# A minibinder against an actinomycete RNA pyrophosphohydrolase

The starting design is a 65-residue minibinder that meets its target, an RNA pyrophosphohydrolase from Actinomycetes, with two helices and a loop.

Target sequence: MGVSCSFVCHDGDRRILLHQRGPKSRDSREMWDSGAGELAFGEDFEECVRREVEEEFGATVLDLVQLGVANIRRTKAGLRTHWVSVQFAVRVDPDRVKPSEPDHIRNLTWFGEGELPADLHPALPDLLARAAPHLGWAGTGNGAKGQADDPASGAARG

Starting binder: PRSGMTLDDALQHYQDAAEREGREERWKAFLIGALIRLGFLDEADFPEDLSPAKEFARRHPLRPR

In silico complex, binder last:
């Protein structure tokens, strides 16, 4: 059982940044995801988010809003994972975002409300529902509704 | 954060408590137990036995001011 920070980056202009998990990803291959990382001892939540956004997207956090905590449980290939994740909406400069290599991230793409792809990571809809007020979204554009029973892979959140 | 009891307050408090007891390696479990007691998480969502983590949180109460 681990503790992480999950985040959705946005441009402050109603668009969010998602990355597509590569075909070599062990979990949720080819699905679109926002980002997450494990919290280290001695690190506060903001420090974790800033570090992970830099590591995943090369971006500097301009503003962040804590959305709450989610309990994420998943079963993949007979392995159970369990993550408690503190979640954030994070504003970044869209002109300074770049993909973090290597094989696990295929695309970085900005999406507006109503433009989301079909294959979202199972934990993403709930995160987006929490973030929607801070994105200027109506809160129904992403189709989020479920407190999913078994939504996420803990270890391979990135 | 809203009230005098935030996720950040709990994190700081229980990391410090774990360090004082020389139990830094268990700090995540202790934080989770504390978050359940504070109402941020529902124990029904945890199939694991969290009794030790809840006992630690009880010994180190968070007091909002």
């Amino acid at each position: 059982m681990g503790v992480s920070c999950s985040f959705v980056c946005h441009d402050g202009d109603r668009r969010i940044l998602l990355h597509q998990r590569g075909p070599k990803s062990r979990d949720s291959r080819e699905m679109w995801d926002s980002g997450a990382g494990e919290l280290a001892f001695g690190e506060d939540f903001e420090e974790c988010v800033r570090r992970e956004v830099e590591e995943e997207f090369g971006a500097t956090v301009l503003d962040l809003v804590q959305l709450g905590v989610a309990n994420i449980r998943r079963t993949k290939a007979g392995l159970r994972t369990h993550w408690v994740s503190v979640q954030f909406a994070v504003r970044v400069d869209p002109d300074r975002v770049k993909p973090s290599e290597p094989d696990h991230i295929r695309n970085l793409t900005w999406f507006g409300e109503g433009e989301l792809p079909a294959d979202l990571h199972p934990a993403l809809p709930d995160l987006l529902a929490r973030a929607a007020p801070h994105l200027g979204w109506a809160g129904t554009g992403n189709g989020a509704k479920g407190q999913a029973d078994d939504p996420a892979s803990g270890a391979a959140r990135g | 954060p809203r009230s005098g009891m935030t996720l950040d307050d709990a994190l700081q408090h229980y990391q410090d408590a774990a360090e004082r007891e020389g139990r830094e390696e268990r700090w995540k479990a202790f934080l989770i137990g504390a978050l359940i007691r504070l109402g941020f998480l529902d124990e029904a969502d945890f199939p694991e036995d969290l009794s030790p983590a809840k006992e630690f949180a009880r010994r180190h109460p968070l007091r909002p001011r």

Binder helix 1 lays L7, L11 and Q15 along a surface that includes target L39, F41, F45 and V69, while its D8 hydrogen-bonds to target Q66. From helix 2, W27 rests on target L39, A40 and F41, K28 pairs with target E38, and I32 touches target M1, V3 and V84. The binder loop brings L41, F46 and E48 to a patch spanning target V69, N71, H82 and V84.

All structures and effects here are computed from a predicted interface, not measured. Each mutant is compared with the parent, the best design up to that point.

## R26→D

R26→D, in helix 2, is expected to enhance affinity. Neither side chain keeps a steady contact with the target. Elsewhere, binder Q15 gains a hydrogen bond to the backbone of target G42, and binder P47 leaves target R73. The benefit is probably indirect, perhaps through charge or helix stability. This mutant becomes the parent.

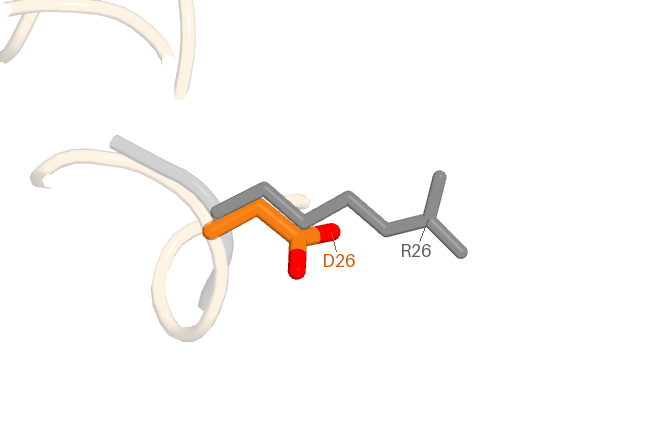
R26→D, with no target residue near enough to draw; close-ups show the old side chain in gray, the new one in orange and target residues in blue. Dashes in these pictures mark polar contacts in a single prediction; the text goes by what most predictions agree on, which may be fewer bonds.

## F46→Q

Computed binding is about the same with F46→Q in the loop. The phenylalanine ring lies against target M1, N71, H82 and V84. Glutamine keeps only H82, but adds a hydrogen bond to it. Binder P47 and E48 also settle against target H82 and M1 respectively, which may offset the lost ring. The parent keeps F46.

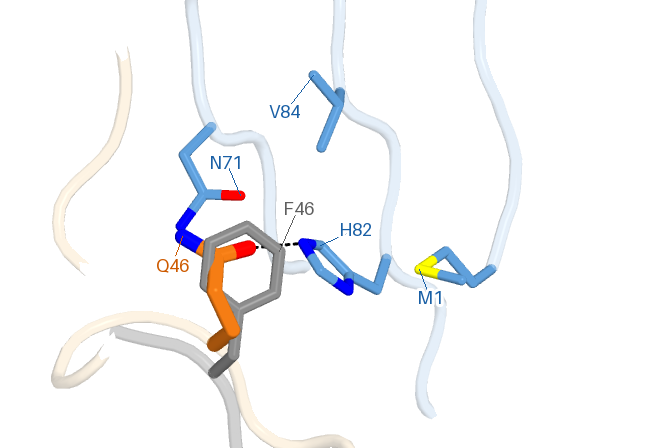
F46→Q with target M1, N71, H82 and V84.

## Q15→W

With Q15→W, predicted affinity falls sharply. In the parent, this helix 1 glutamine touches target F41 and G42 and hydrogen-bonds to the backbone of G42 and E43. The mutant cannot be placed reliably on the target. A bulky indole is probably a poor substitute for a slim amide reaching toward exposed backbone, and Q15 stays.

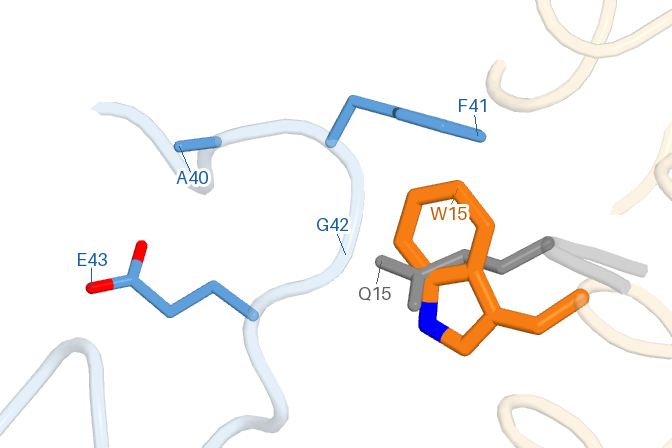
Q15→W with target A40, F41, G42 and E43.

## L11→I

L11→I scores far below the parent. Leucine sits on helix 1 against target L39, D44 and F45, whereas the isoleucine mutant has no dependable bound arrangement. The two are equally large and similarly hydrophobic, so shape is the likely issue: isoleucine branches closer to the backbone. L11 is retained.

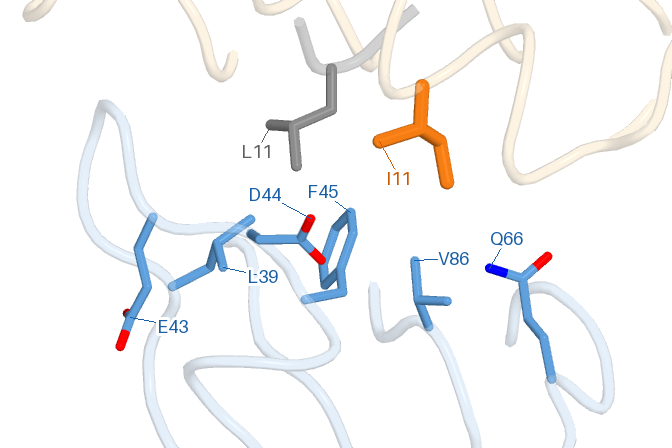
L11→I with target L39, E43, D44, F45, Q66 and V86.

## F46→L

F46→L is predicted to be very harmful. The loop loses the ring that covers target M1, N71, H82 and V84, and the modelled complex becomes too uncertain to assign new contacts. Hydrophobicity alone seems insufficient here. Leucine may fail because it offers neither phenylalanine's flat face nor glutamine's hydrogen bond. The change is dropped.

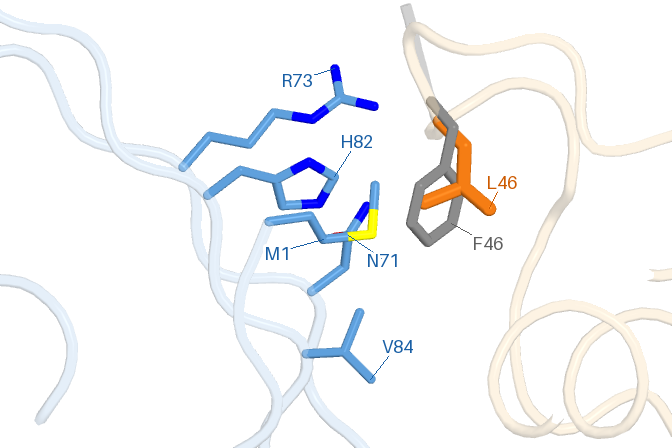
F46→L with target M1, N71, R73, H82 and V84.

## L41→Q

Computed binding goes down with L41→Q in the binder loop. Leucine contacts target V69 and V84. Glutamine keeps V69 and hydrogen-bonds to target N71, but gives up V84. Binder E48 picks up target M1, while Q15 loses its bond to target G42. The two valines probably favor a nonpolar partner, so the new hydrogen bond is a poor trade. L41 stays.

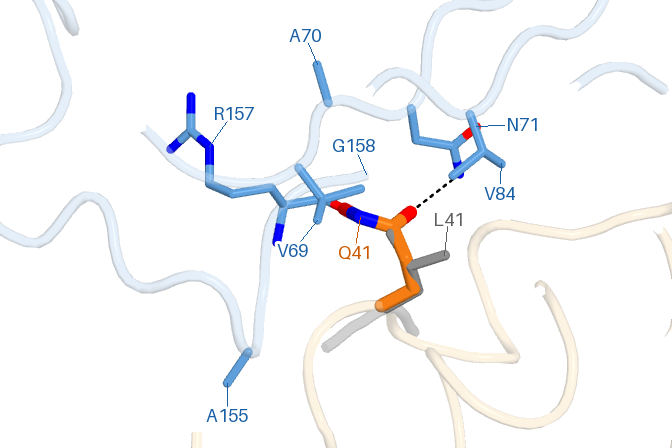
L41→Q with target V69, A70, N71, V84, A155, R157 and G158.

## L41→M

L41→M is predicted to be harmless, with no clear gain. Methionine holds both target V69 and V84 and extends to N71, consistent with a need for nonpolar coverage of the valines. Binder Q15 again loses its bond to target G42, so that loss alone need not lower predicted affinity. The parent is unchanged.

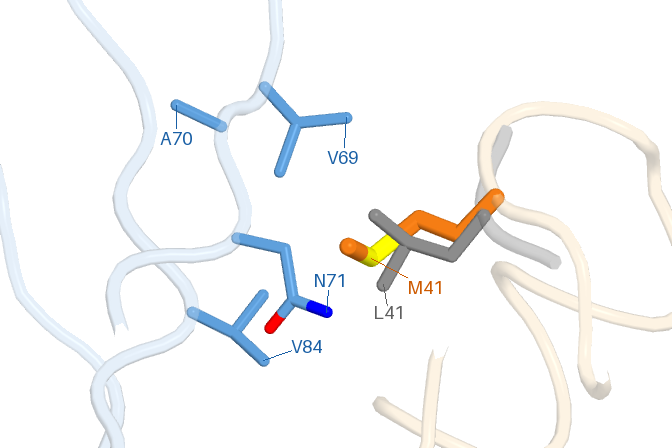
L41→M with target V69, A70, N71 and V84.

## E48→H

E48→H, further along the loop, is expected to reduce affinity. Glutamate hydrogen-bonds to target H82, while histidine rests against target M1 instead. The bond from binder Q15 to target G42 also disappears. The swap removes a negative charge and a polar link, but one mutant cannot show whether either is the cause. E48 remains.

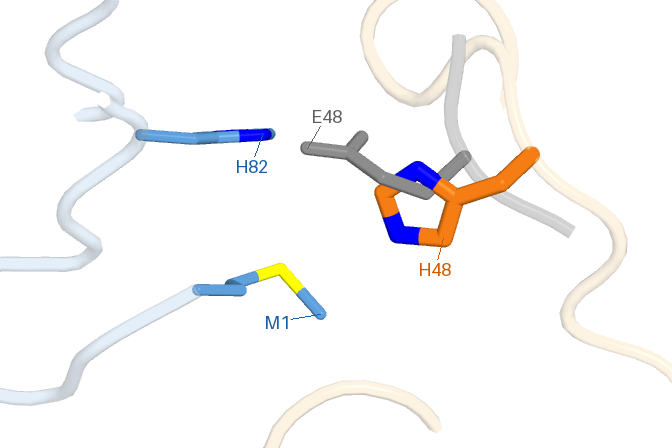
E48→H with target M1 and H82.

## D9→E

Predicted affinity holds roughly steady with D9→E. This helix 1 position has no lasting target contact with either acid, and the charge is preserved. Binder P47 regains target R73 and L7 slips off target F45, with little net effect. The change is not carried forward.

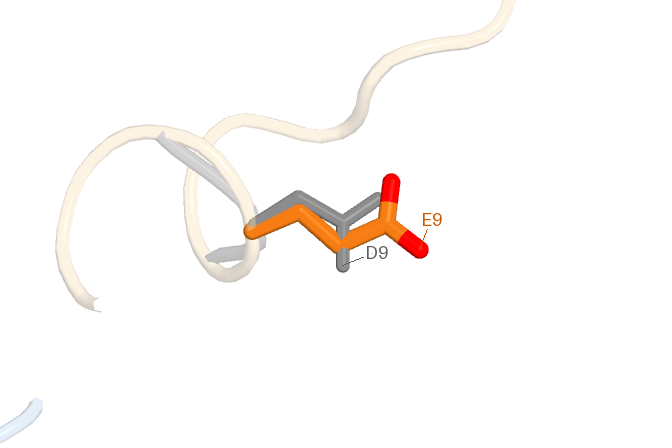
D9→E, with no target residue within drawing range.

## D8→N

D8→N scores below the parent. Aspartate on helix 1 touches target F45 and hydrogen-bonds to target Q66. Asparagine instead lies against target D44 and F45 and bonds to the F45 backbone. Binder Q15 also loses both its packing and its hydrogen bond with target G42. Giving up Q66 may shift the helix enough to loosen contacts two turns away. D8 is kept.

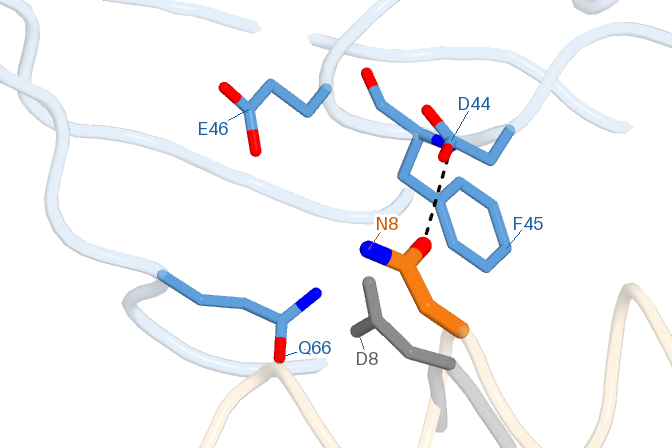
D8→N with target D44, F45, E46 and Q66.

## L7→P

Predicted affinity rises substantially with L7→P. Leucine reaches target F45, Q66, V69 and V86, while proline touches only F45. Binder P47 also returns to target R73. The smaller footprint does not explain the gain. Position 7 lies at the start of helix 1, where proline is often well tolerated, so its rigid ring may steady the helix or relieve crowding. The parent now carries R26→D + L7→P.

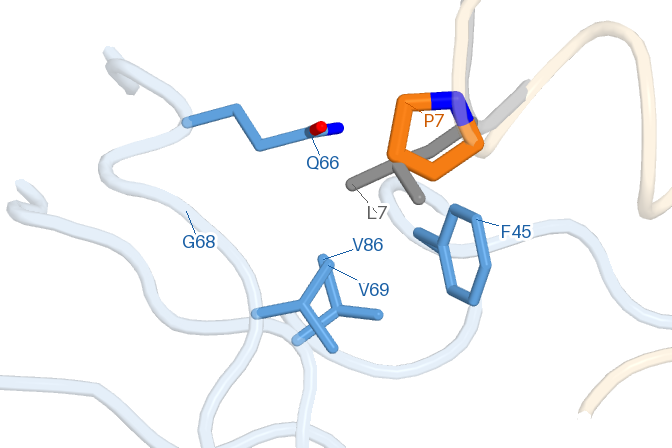
L7→P with target F45, Q66, G68, V69 and V86.

## E48→S

E48→S is expected to reduce affinity severely. In the current parent, glutamate lies against target M1 and H82 and hydrogen-bonds to H82. Serine only grazes M1, and binder P47 loses target R73. The short side chain leaves this end of the loop with little target contact, though that need not be the cause of the drop. It is not adopted.

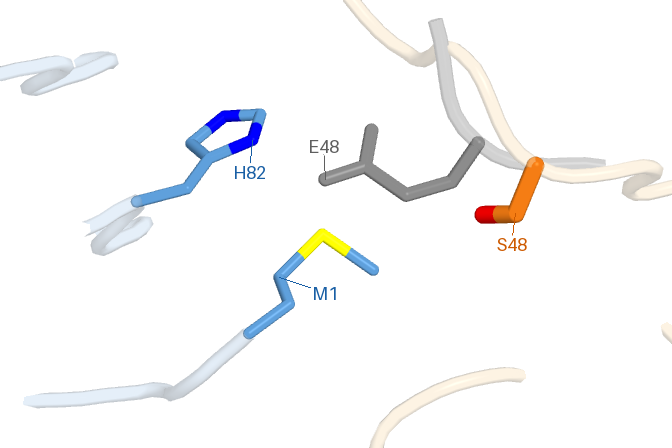
E48→S with target M1 and H82.

## E48→A

E48→A scores about level with the parent. Alanine gives up the contacts with target M1 and H82, and binder P47 again leaves target R73. The H82 hydrogen bond therefore looks dispensable, and its loss cannot by itself account for the histidine and serine results. The contacts do not explain why alanine is tolerated. The parent retains E48.

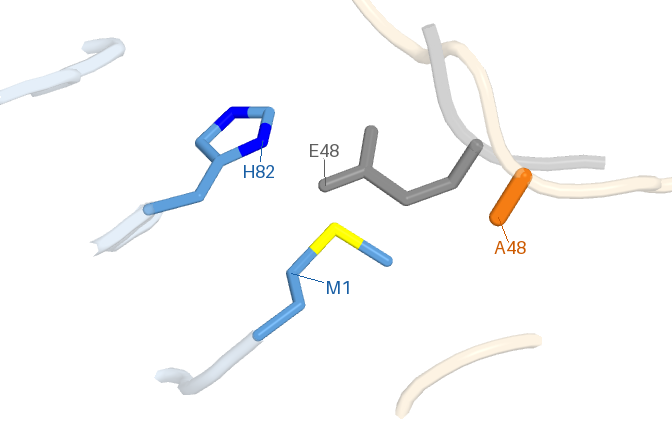
E48→A with target M1 and H82.

## F46→Q, revisited

On the parent containing P7, F46→Q makes computed binding go down steeply. Glutamine hydrogen-bonds to target N71 and H82 but loses the ring's packing on those residues and on M1 and V84. Binder P47 moves from target R73 to H82.

The same change was neutral before L7→P, so its effect depends on the background. Polar bonds may match the ring in the earlier design yet fall short in one with higher predicted affinity. F46 stays.

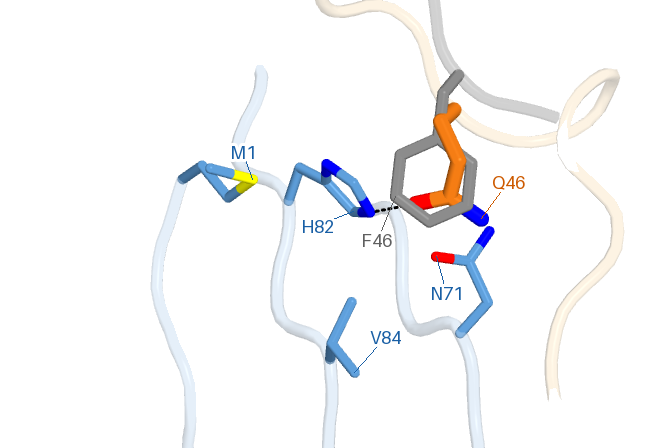
F46→Q in the P7-containing parent, with target M1, N71, H82 and V84.

## E19→P

A large fall in predicted affinity follows E19→P. Glutamate only brushes target F41, and proline makes no steady contact, but the wider interface rearranges. Binder D8, L11 and Q15 lose their packing on target F45, L39 and F41 respectively. Binder L31 gains target F45, D45 forms a salt bridge with target R73, and L50 reaches target M1.

Unlike position 7, position 19 lies well along helix 1, where proline removes a backbone hydrogen bond and probably distorts the helix. The change is discarded.

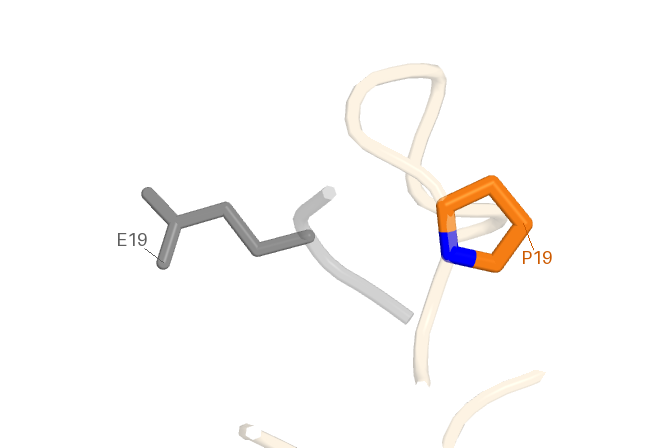
E19→P, with the old binder overlaid on the new pose and no target residue close enough to draw.

## K28→S

K28→S, in helix 2, is predicted to be helpful. Lysine touches target V3 and forms a salt bridge with target E38. Serine keeps only V3, and binder W27 loses target A40. These losses do not account for the improvement. Possibly the cost of immobilizing and desolvating a long lysine outweighs its ion pair. This mutant becomes the parent.

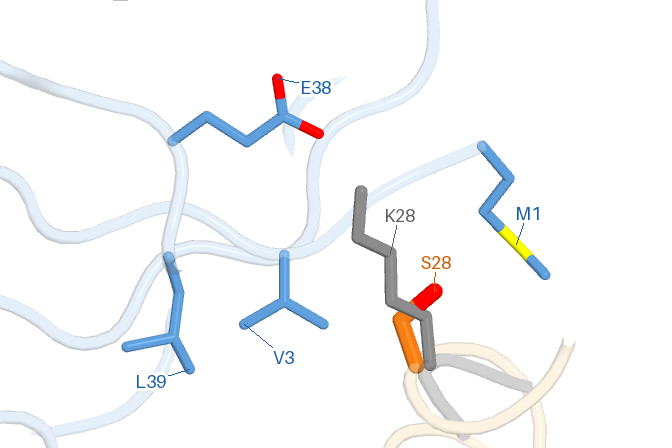
K28→S with target M1, V3, E38 and L39.

## The resulting design

The best design combines L7→P + R26→D + K28→S. Its predicted affinity is far above that of the starting design, and its interface is modelled with confidence.

Final binder: PRSGMTPDDALQHYQDAAEREGREEDWSAFLIGALIRLGFLDEADFPEDLSPAKEFARRHPLRPR

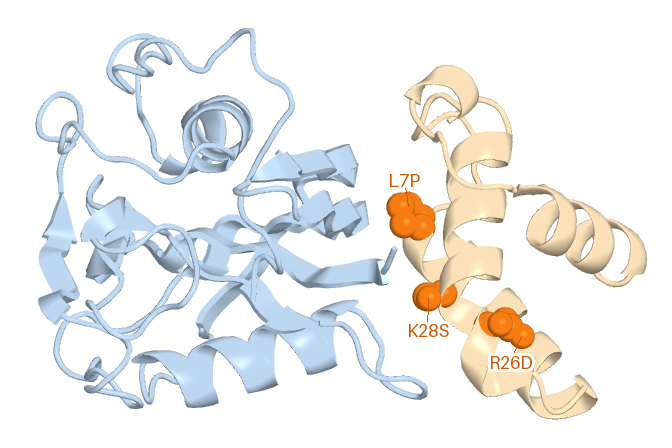
The final complex, with the target in pale blue, the binder in pale orange and the side chains that differ from the start as orange spheres.

## What this target wants from a binder

On helix 1, the predictions favor proline at position 7 beside target F45, aspartate at 8 for target Q66, leucine at 11 against target L39 and F45, and glutamine at 15 along the target's G42–E43 backbone.

On helix 2, they favor aspartate over arginine at 26 and serine over lysine at 28, even without the salt bridge. Binder W27 covers target L39 and F41, and I32 covers target M1, V3 and V84, although neither was varied.

In the loop, they favor leucine or methionine at 41 over target V69 and V84, and phenylalanine at 46 against target M1, N71, H82 and V84. Position 48 accepts glutamate or alanine.

The predictions argue against asparagine at 8, isoleucine at 11, tryptophan at 15, proline at 19, and histidine or serine at 48. They also disfavor glutamine at 41, leucine at 46 and, once P7 is present, glutamine at 46. Overall, they favor keeping well-shaped nonpolar contacts over trading them for extra hydrogen bonds.